# Side-chain changes in a nanobody against a STAS/SEC14 domain-containing protein

The site on this STAS/SEC14 domain-containing protein posed a mixed chemical problem. Aromatic and aliphatic side chains lay alongside a glycine-rich loop and helices bearing mostly positive charges, so a binder had to cover nonpolar surface without stranding polar groups. Every statement about binding here came from a predicted score for the interface, and the structures were likewise computed rather than measured.

Target sequence: MVELHKHGALLTLRYLPPYGDRDERAYLDALIEIGRNESAFALLAVFAGGGGLSPAGEREQALWFKATRERFERHCRALAIVRPDANPRMIETFQRLWSMPLTATSDEQAARRFITQHMETA

Starting nanobody: EVQLVESGGGVVQPGGSLRLSCAASGFILSYGVSYWYRQAAGIERELIATIFSDGGITYVDSVKGRFTISRDNSENTMYLQMNSLRAEDTGLYYCARVPFSFNWHEYWGQGTLVTVSS

Backbone model:
Amino acid sequence: MVELHKHGALLTLRYLPPYGDRDERAYLDALIEIGRNESAFALLAVFAGGGGLSPAGEREQALWFKATRERFERHCRALAIVRPDANPRMIETFQRLWSMPLTATSDEQAARRFITQHMETA
Amino acid sequence: EVQLVESGGGVVQPGGSLRLSCAASGFILSYGVSYWYRQAAGIERELIATIFSDGGITYVDSVKGRFTISRDNSENTMYLQMNSLRAEDTGLYYCARVPFSFNWHEYWGQGTLVTVSS
């Protein structure tokens, strides 16, 4: 199940069970929509773990990162990724792309506090 | 099929050299981050070298100056050149890869054994 919701400046992307055959396309379409945002926003991305994308989906996502890198950095004020087994390598990886405050954690409430804190001071 | 296949392990004397390979199929290595890990018997896997999509490289202190990670994008293959090998470098060497994805998912090879002994 993939959902993308906007509430004020907060975009919440959820990719959670139950999983279905259309979820990968829905996730990639959600990324496209996020990348088109031209106003200041924060992104909360919530995952439950599970399998990766198909090879075609991985390619599309990688091209999305490349194509949207500068626009995303311009408009995204805070990024929080929620998933089981979050680790420092996730933070390091995304910090090589972007300079905004970002975190990866297994605790959704901690992620929401992080976003609120950095949206108030930005 | 998505696969990572390590090769190049073997038995070598202290001070010797080995070159490990990690061949990727079913995806493009440069669209993500690639790692070398090692695991000695009875110990957790240790991250030893990283190569990022942009070509940036990091090493753990214990291998700096002795090991060199590299990637050949035309062959979709990552390498670890290991020089000045020591007995404590003995272990299973794994390649691992994470695509650029908010849904972080790690892919692992099966490992190749390196034994450094006289």
């Amino acid at each position: 199940m993939v959902e993308l919701h906007k509430h004020g400046a907060l975009l919440t992307l959820r990719y959670l069970p139950p999983y279905g055959d259309r979820d990968e396309r829905a996730y990639l379409d959600a990324l496209i929509e996020i990348g088109r945002n031209e106003s200041a926003f924060a992104l909360l991305a919530v995952f439950a773990g599970g399998g990766g994308l198909s090879p075609a989906g991985e390619r599309e996502q990688a091209l999305w990162f490349k194509a949207t890198r500068e626009r995303f950095e311009r408009h995204c004020r805070a990024l929080a990724i929620v998933r089981p087994d979050a680790n420092p390598r996730m933070i390091e990886t995304f910090q090589r792309l972007w300079s905004m405050p970002l975190t990866a954690t297994s605790d959704e409430q901690a992620a929401r506090r992080f976003i609120t804190q950095h949206m108030e001071t930005a | 099929e998505v696969q990572l296949v390590e090769s190049g392990g073997g038995v070598v004397q202290p001070g010797g050299s080995l070159r490990l390979s990690c061949a990727a199929s079913g995806f493009i290595l440069s669209y993500g981050v690639s790692y070398w890990y090692r695991q000695a018997a009875g110990i957790e896997r240790e991250l030893i070298a990283t190569i990022f999509s942009d070509g940036g490289i990091t090493y753990v202190d214990s291998v700096k100056g002795r090991f060199t990670i590299s990637r050949d994008n035309s062959e979709n293959t990552m390498y670890l050149q290991m020089n000045s090998l020591r007995a404590e470098d003995t272990g299973l060497y794994y390649c691992a890869r994470v695509p650029f994805s908010f849904n972080w998912h790690e892919y692992w090879g099966q490992g190749t054994l390196v034994t450094v002994s006289s």

Residues were numbered sequentially along each chain, not by an antibody convention. Each mutant was made from and compared with the template, the best design at that point.

## 1. Tyr31 to Asp, Asn103 to Gln

In the starting nanobody, Tyr31 of CDR1 lay against target Arg59 and Ala62, and Asn103 of CDR3 against target Phe47. With both changed, the modelled interface was about as good, and the template was kept. Asp31 formed a salt bridge with target Arg59, while Gln103 reached target Tyr15 and the Gly51 backbone. The cost of desolvating these polar groups may have offset their new bonds.

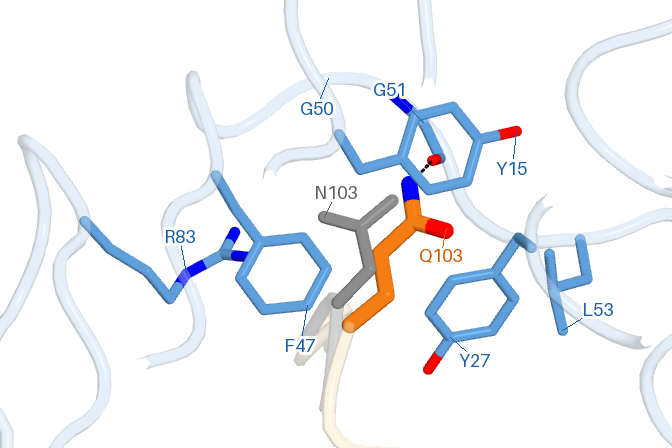
Asn103 to Gln near target Tyr15, Phe47 and Gly51, with the old side chain gray, the new one orange and target residues blue. In every panel, a dashed line is a polar contact in that particular model; a bond that most other predictions lack is treated as absent in the text.

## 2. Tyr31 to Asp, His105 to Tyr

The same CDR1 change was paired with replacement of CDR3 His105, which had hydrogen-bonded to the backbone of target Gly50 and touched Gly51 and Gly52. The mutant was roughly level by the score and was not adopted. Asp31 paired with target Arg59 and Lys66, and Tyr105 bonded to target Glu58. Losing the Gly50 bond and the bridge from binder Asp54 to target Arg96 possibly cancelled these gains.

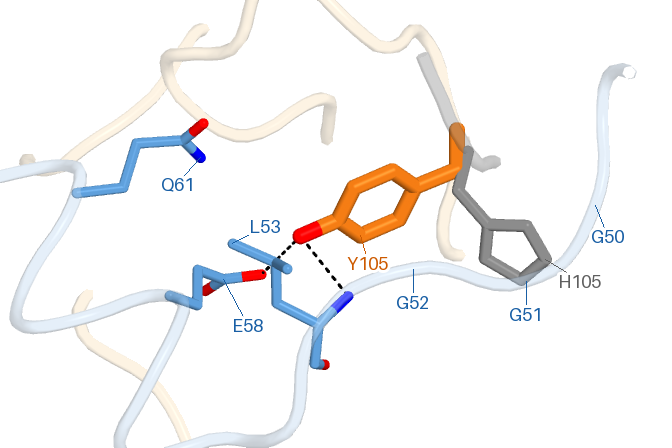
His105 to Tyr beside target Gly50, Gly51, Gly52 and Glu58.

## 3. Arg97 to Thr, Ser101 to Phe, Trp104 to Thr

In CDR3, Arg97 had paired with target Glu58, Ser101 had bonded to target Gln61, and Trp104 had covered target Arg83, Arg89, Met90, Thr93 and Phe94. The modelled interface deteriorated sharply. The mutant could not be placed reliably, leaving its contacts unknown. Removal of the indole or the charge, or crowding by Phe101, could each have contributed.

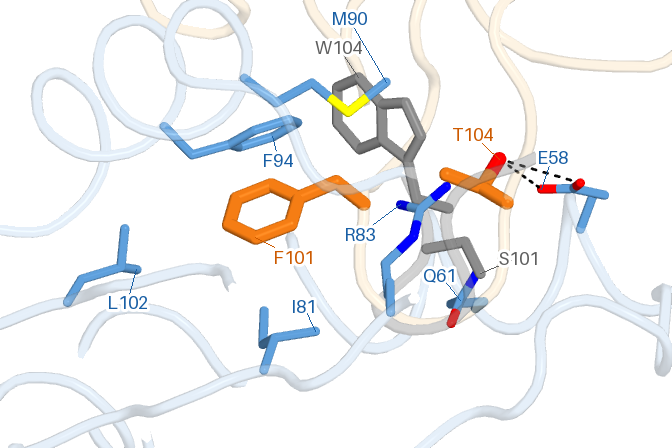
Trp104 to Thr and Ser101 to Phe, with target Gln61, Arg83, Met90 and Phe94.

## 4. Tyr35 to Thr, Phe102 to Arg, Glu106 to Thr

Binder Tyr35 and Glu106 had both contacted target Arg89. Phe102 of CDR3 had occupied a pocket that included target Leu31, Leu43, Phe47, Trp64 and Trp98. This mutant was far inferior by the score, and no trustworthy binding geometry emerged. A charged arginine probably suited that hydrophobic pocket poorly, although its effect was not isolated.

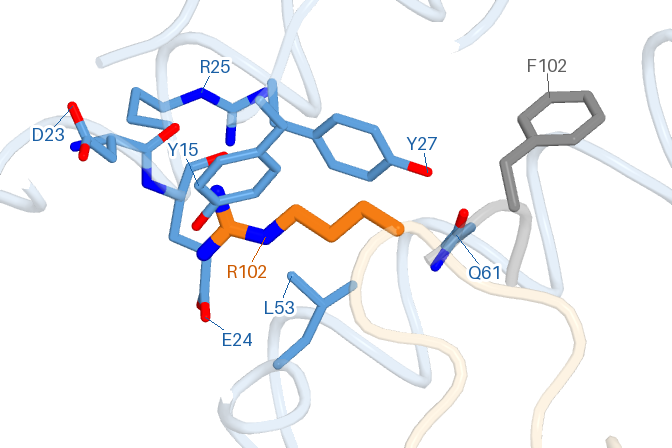
Phe102 to Arg, laid onto the template's pose, near target Tyr15, Tyr27, Leu53 and Gln61.

## 5. Asp54 to Trp, Trp104 to Tyr

Asp54 of CDR2 had formed a salt bridge with target Arg96, and binder Trp104 had spanned the patch around target Met90. The modelled interface deteriorated. Trp54 traded the bridge for contact with target Leu97. Tyr104 kept the backbone bond to target Arg83 but no longer reached Thr93 or Phe94, suggesting that the smaller ring covered too little.

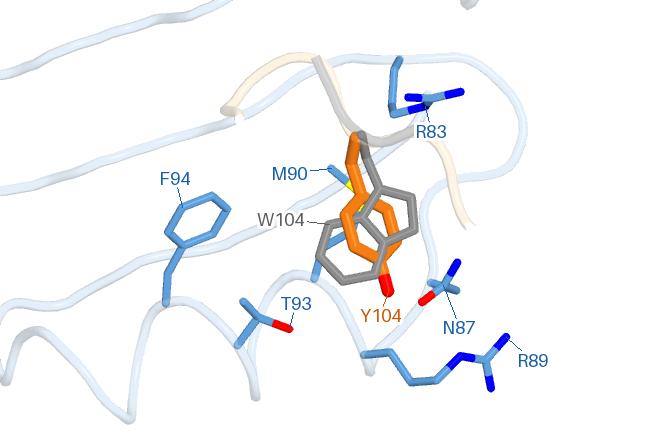
Trp104 to Tyr among target Arg83, Arg89, Met90, Thr93 and Phe94.

## 6. Tyr31 to Asp, Ser53 to Tyr

Binder Tyr31 had rested on target Arg59 and Ala62, whereas Ser53 of CDR2 had lacked a stable partner. The modelled interface improved, and this mutant became the template.

Asp31 bridged target Arg59 and Lys66, while Tyr53 lay against target Phe65 and Leu97 and hydrogen-bonded to Arg69. Binder Ile28 and Ser30 also joined the interface. Asp31 had brought no net gain in two earlier pairings, which pointed to Tyr53 or the combination. A ring tipped with a hydroxyl plausibly suited a nonpolar patch edged by arginine.

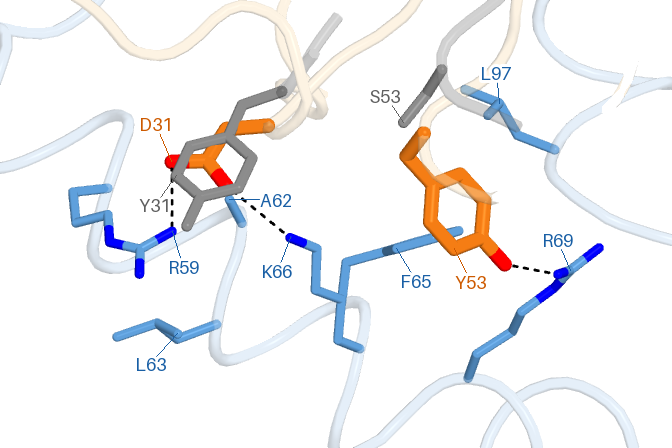
Tyr31 to Asp and Ser53 to Tyr facing target Arg59, Phe65, Lys66, Arg69 and Leu97.

## 7. Asp31 to Phe, Tyr53 to Ser, Asn103 to Gly

In the new template, Asp31 engaged target Arg59 and Lys66, Tyr53 the patch beside target Arg69, and Asn103 target Phe47 and Arg83. Replacing all three gave a far inferior design by the score. Phe31 touched only target Ala62, Ser53 had no lasting contact, and Gly103 offered just a backbone bond to target Arg83. The losses probably accumulated across the three loops.

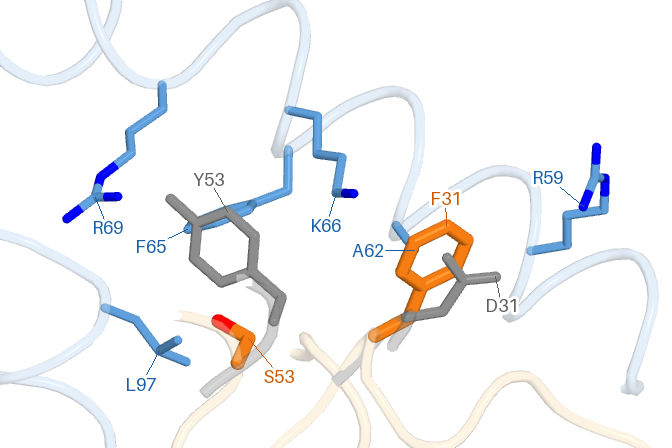
Asp31 to Phe and Tyr53 to Ser opposite target Arg59, Ala62, Lys66 and Arg69.

## 8. Asp31 to Phe, Pro99 to Gly, Phe102 to Ile

Besides the salt-bridging Asp31, this mutant replaced Pro99, which had leaned on target Glu58, and the pocket-filling Phe102. It was inferior by the score. Phe31 could not pair with charges, Gly99 only grazed target Glu58, and Ile102 retained just target Phe47, Ile81 and Trp98. An underfilled pocket, a looser CDR3 and the missing charge were all plausible causes.

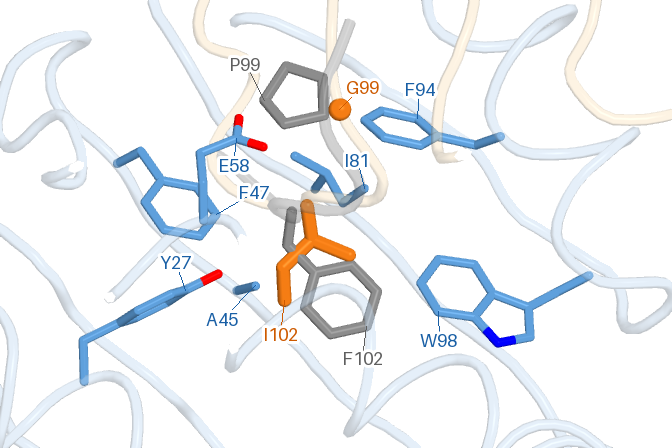
Phe102 to Ile and Pro99 to Gly, with target Phe47, Glu58, Ile81 and Trp98.

## 9. Asp31 to Trp, Ser101 to Asn, Asn103 to Glu

Binder Asp31 had held its salt bridges, Ser101 had brushed target Tyr27, Gln61 and Phe94, and Asn103 had bonded to target Arg83. Together the changes made the modelled interface deteriorate. Asn101 settled against target Gln61, and Glu103 bonded to the backbone of target Gly49 and Gly51. These additions may not have repaid the charge pairing lost with Trp31.

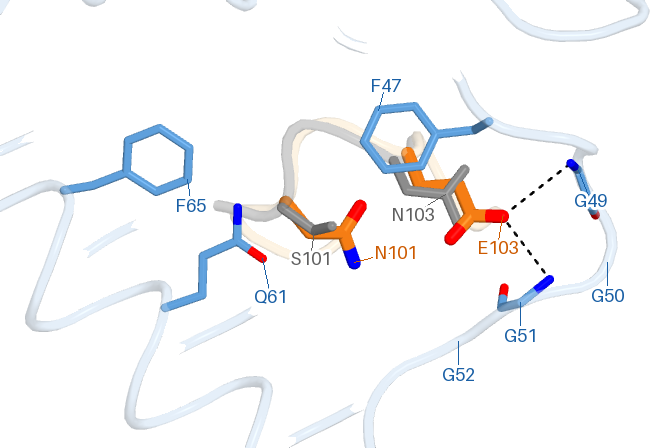
Asn103 to Glu and Ser101 to Asn near target Phe47, Gly49, Gly51 and Gln61.

## 10. Asp31 to Ile, Phe52 to Asp

Binder Asp31 had paired with target Arg59 and Lys66, and Phe52 of CDR2 had lain against target Arg96. By the score, the result was inferior. Ile31 preserved packing but not the bridges. Asp52 found no consistent partner despite the nearby arginine, suggesting that an opposite charge needed suitable reach and orientation to replace a ring.

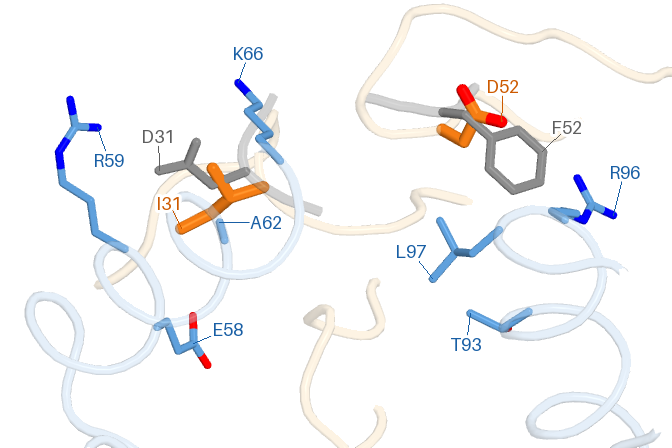
Asp31 to Ile and Phe52 to Asp, with target Arg59, Lys66 and Arg96.

## 11. Asp31 to Tyr, Val33 to Lys

The bridging Asp31 reverted to tyrosine, and lysine replaced CDR1 Val33, which had touched target Thr93 and Leu97. The modelled interface deteriorated. Tyr31 contacted target Ala62, Leu63 and Lys66, while Lys33 bonded to target Thr93 but left Leu97. Both changes made the binder more positive, which was probably unfavorable against this basic surface.

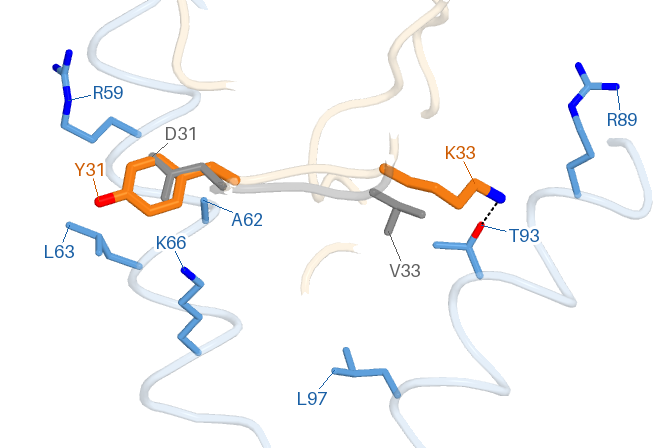
Asp31 to Tyr and Val33 to Lys beside target Ala62, Lys66, Thr93 and Leu97.

## 12. Thr58 to Ile, Pro99 to Arg, Trp104 to His

Thr58 of CDR2 had scarcely reached target Arg96, while binder Pro99 had met target Glu58 and binder Trp104 had covered the target's Met90 patch. The mutant proved far inferior by the score. Ile58 contacted target Arg96 and Arg99 added target Leu53, but His104 fell short of target Thr93 and Phe94, as Tyr104 had. That repeated loss suggested a need for the larger indole, although removing proline might also have disturbed the loop.

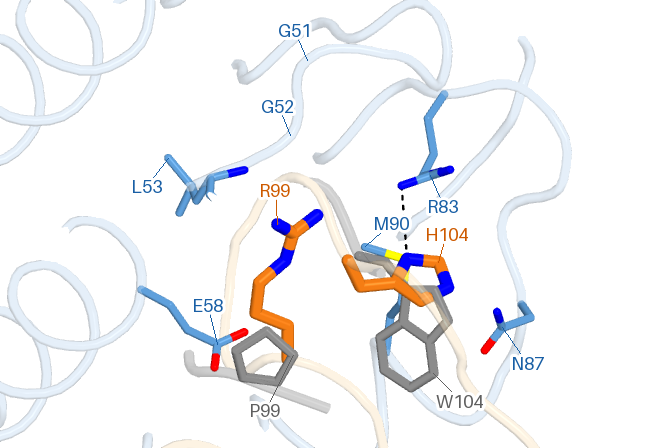
Trp104 to His and Pro99 to Arg near target Leu53, Glu58, Arg83 and Met90.

## 13. Asp31 to Phe, Tyr53 to Ser, Asn103 to Gln

The replaced residues had bonded to target Arg59, Lys66, Arg69 and Arg83. Without them, the modelled interface deteriorated. Phe31 and Ser53 again forfeited their predecessors' bonds, but Gln103 lay against target Tyr15 and Phe47. Mutant 7 differed only in having Gly103 and fell further, so glutamine was preferable in this background, perhaps through packing or reduced loop flexibility.

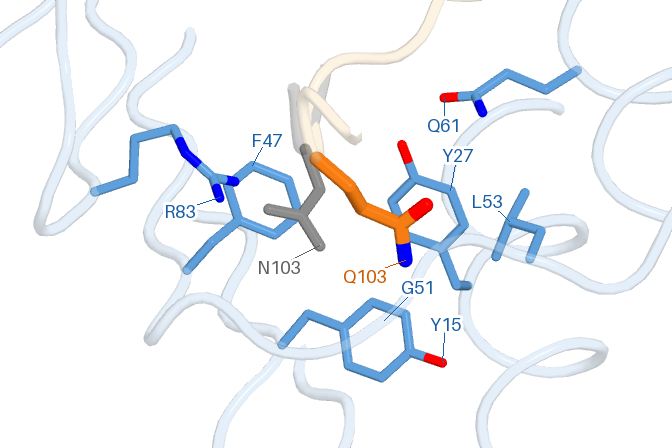
Asn103 to Gln among target Tyr15, Phe47 and Arg83.

## 14. Val33 to Tyr, Tyr53 to Trp

Binder Val33 had touched target Thr93 and Leu97, and binder Tyr53 had engaged target Phe65, Arg69 and Leu97. The score was essentially unchanged, so the template stayed. Tyr33 retained only target Thr93, and Trp53 rested on target Arg69 and Leu97 without the hydrogen bond. The region apparently accommodated larger rings, though this pair offered no net benefit.

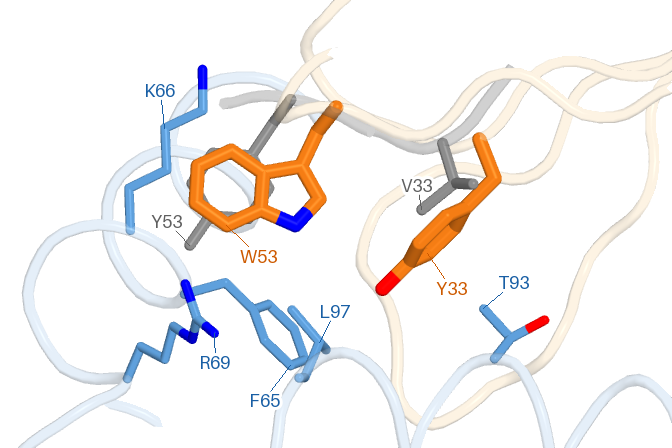
Tyr53 to Trp and Val33 to Tyr facing target Arg69, Thr93 and Leu97.

## 15. Val33 to Phe, Phe52 to Tyr, Phe100 to Leu

Binder Val33 had contacted target Thr93 and Leu97, and binder Phe52 target Arg96. Phe100 of CDR3 had touched target Ala62, Phe65 and Leu97, with a backbone bond to Gln61. The modelled interface improved greatly, and all three changes entered the template.

Phe33 and Tyr52 kept the same partners, while Leu100 exchanged target Leu97 for Lys66. Binder Asp54 gained a bridge to target Arg69, and binder Ser101 a bond to target Gln61. A larger residue at 33 and a smaller one at 100 may have fitted together better, but no change was isolated, and the contacts did not explain the size of the gain.

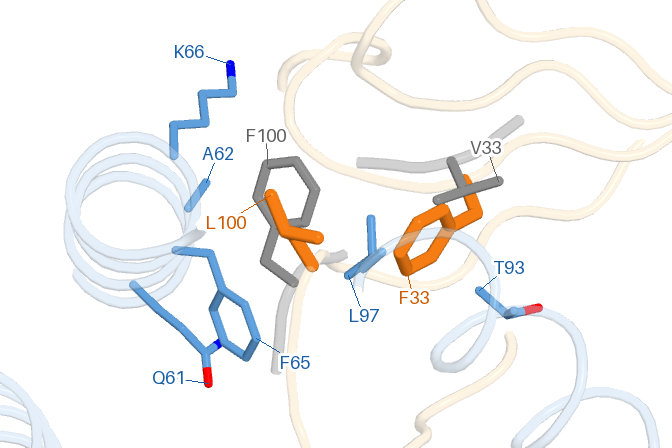
Phe100 to Leu and Val33 to Phe against target Phe65, Lys66, Thr93 and Leu97.

## 16. Asn103 to Gln, His105 to Tyr

Both binder residues had hydrogen-bonded to the backbone of target Gly50, and Asn103 also to target Arg83. The mutant was inferior to the new template by the score. Gln103 touched target Tyr15, Tyr27, Phe47 and Leu53, and Tyr105 target Gly51 and Gly52, but those hydrogen bonds vanished. Each change had appeared in a neutral mutant that still bonded to the glycine-rich loop, so losing both links may have mattered.

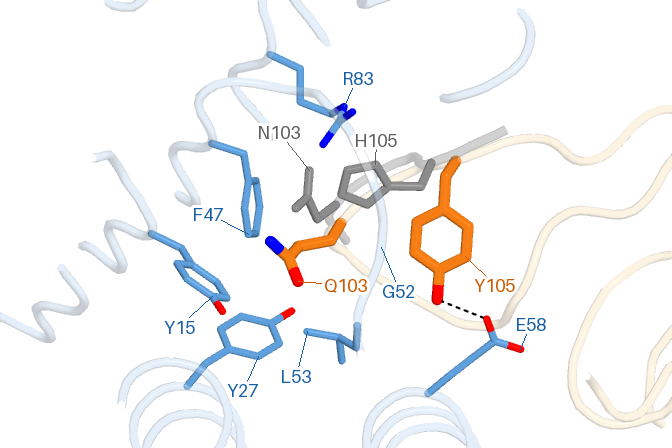
Asn103 to Gln and His105 to Tyr near target Tyr15, Phe47, Gly52 and Arg83.

## 17. Leu29 to Phe, Phe33 to Ala, Tyr53 to Ser

Leu29 of CDR1 had made no persistent contact. Binder Phe33 and Tyr53 had shared target Leu97, with Tyr53 also bonding to target Arg69. The modelled interface deteriorated severely. Neither Phe29 nor Ala33 engaged the target, Ser53 only skimmed target Lys66, and binder Asp54 lost its bridge. Removing both rings from the same patch was the likeliest cause.

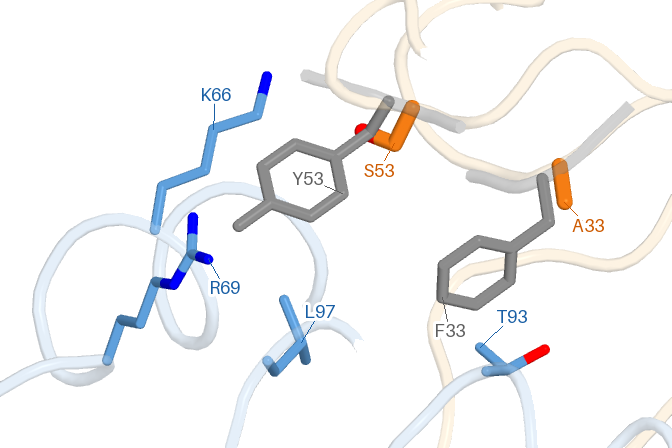
Tyr53 to Ser and Phe33 to Ala, with target Lys66, Arg69, Thr93 and Leu97.

## The final design and the target's preferences

Mutant 15 was the best overall, far superior to the start by the score and with a confidently predicted interface. It carried Tyr31 to Asp, Val33 to Phe, Phe52 to Tyr, Ser53 to Tyr and Phe100 to Leu.

Final nanobody: EVQLVESGGGVVQPGGSLRLSCAASGFILSDGFSYWYRQAAGIERELIATIYYDGGITYVDSVKGRFTISRDNSENTMYLQMNSLRAEDTGLYYCARVPLSFNWHEYWGQGTLVTVSS

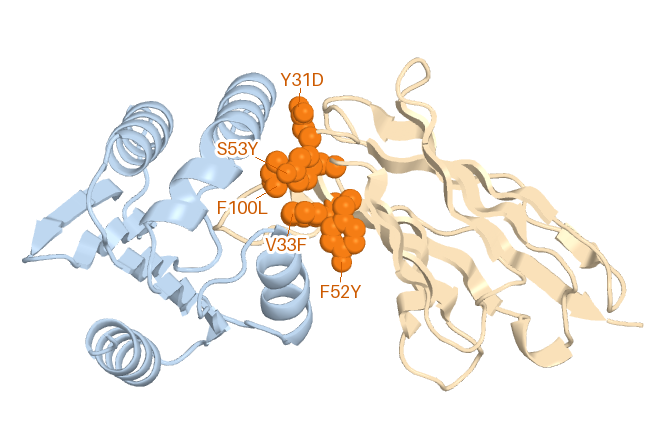
The final complex, with the target pale blue, the binder pale orange and side chains that differ from the start as orange spheres.

The predictions favored two aromatic anchors in CDR3: Phe102 in the hydrophobic pocket, and Trp104 across target Met90, Thr93 and Phe94. Around them, the preferred binder kept Pro99 and the Arg97 bridge to target Glu58, used leucine at 100, and supplied hydrogen bonds from Ser101, Asn103 and His105. In CDR1 and CDR2, the predictions favored rings at 33, 52 and 53 against target Thr93, Arg96 and Leu97, with aspartates at 31 and 54 facing target Arg59, Lys66 and Arg69.

They disfavored mutants that shrank either anchor, put positive charge at binder position 33 or 102, stripped those rings, or gave up the Asp31 bridges or the bonds to the glycine-rich loop. Because changes were made in groups, most of these single-position preferences remained inferences.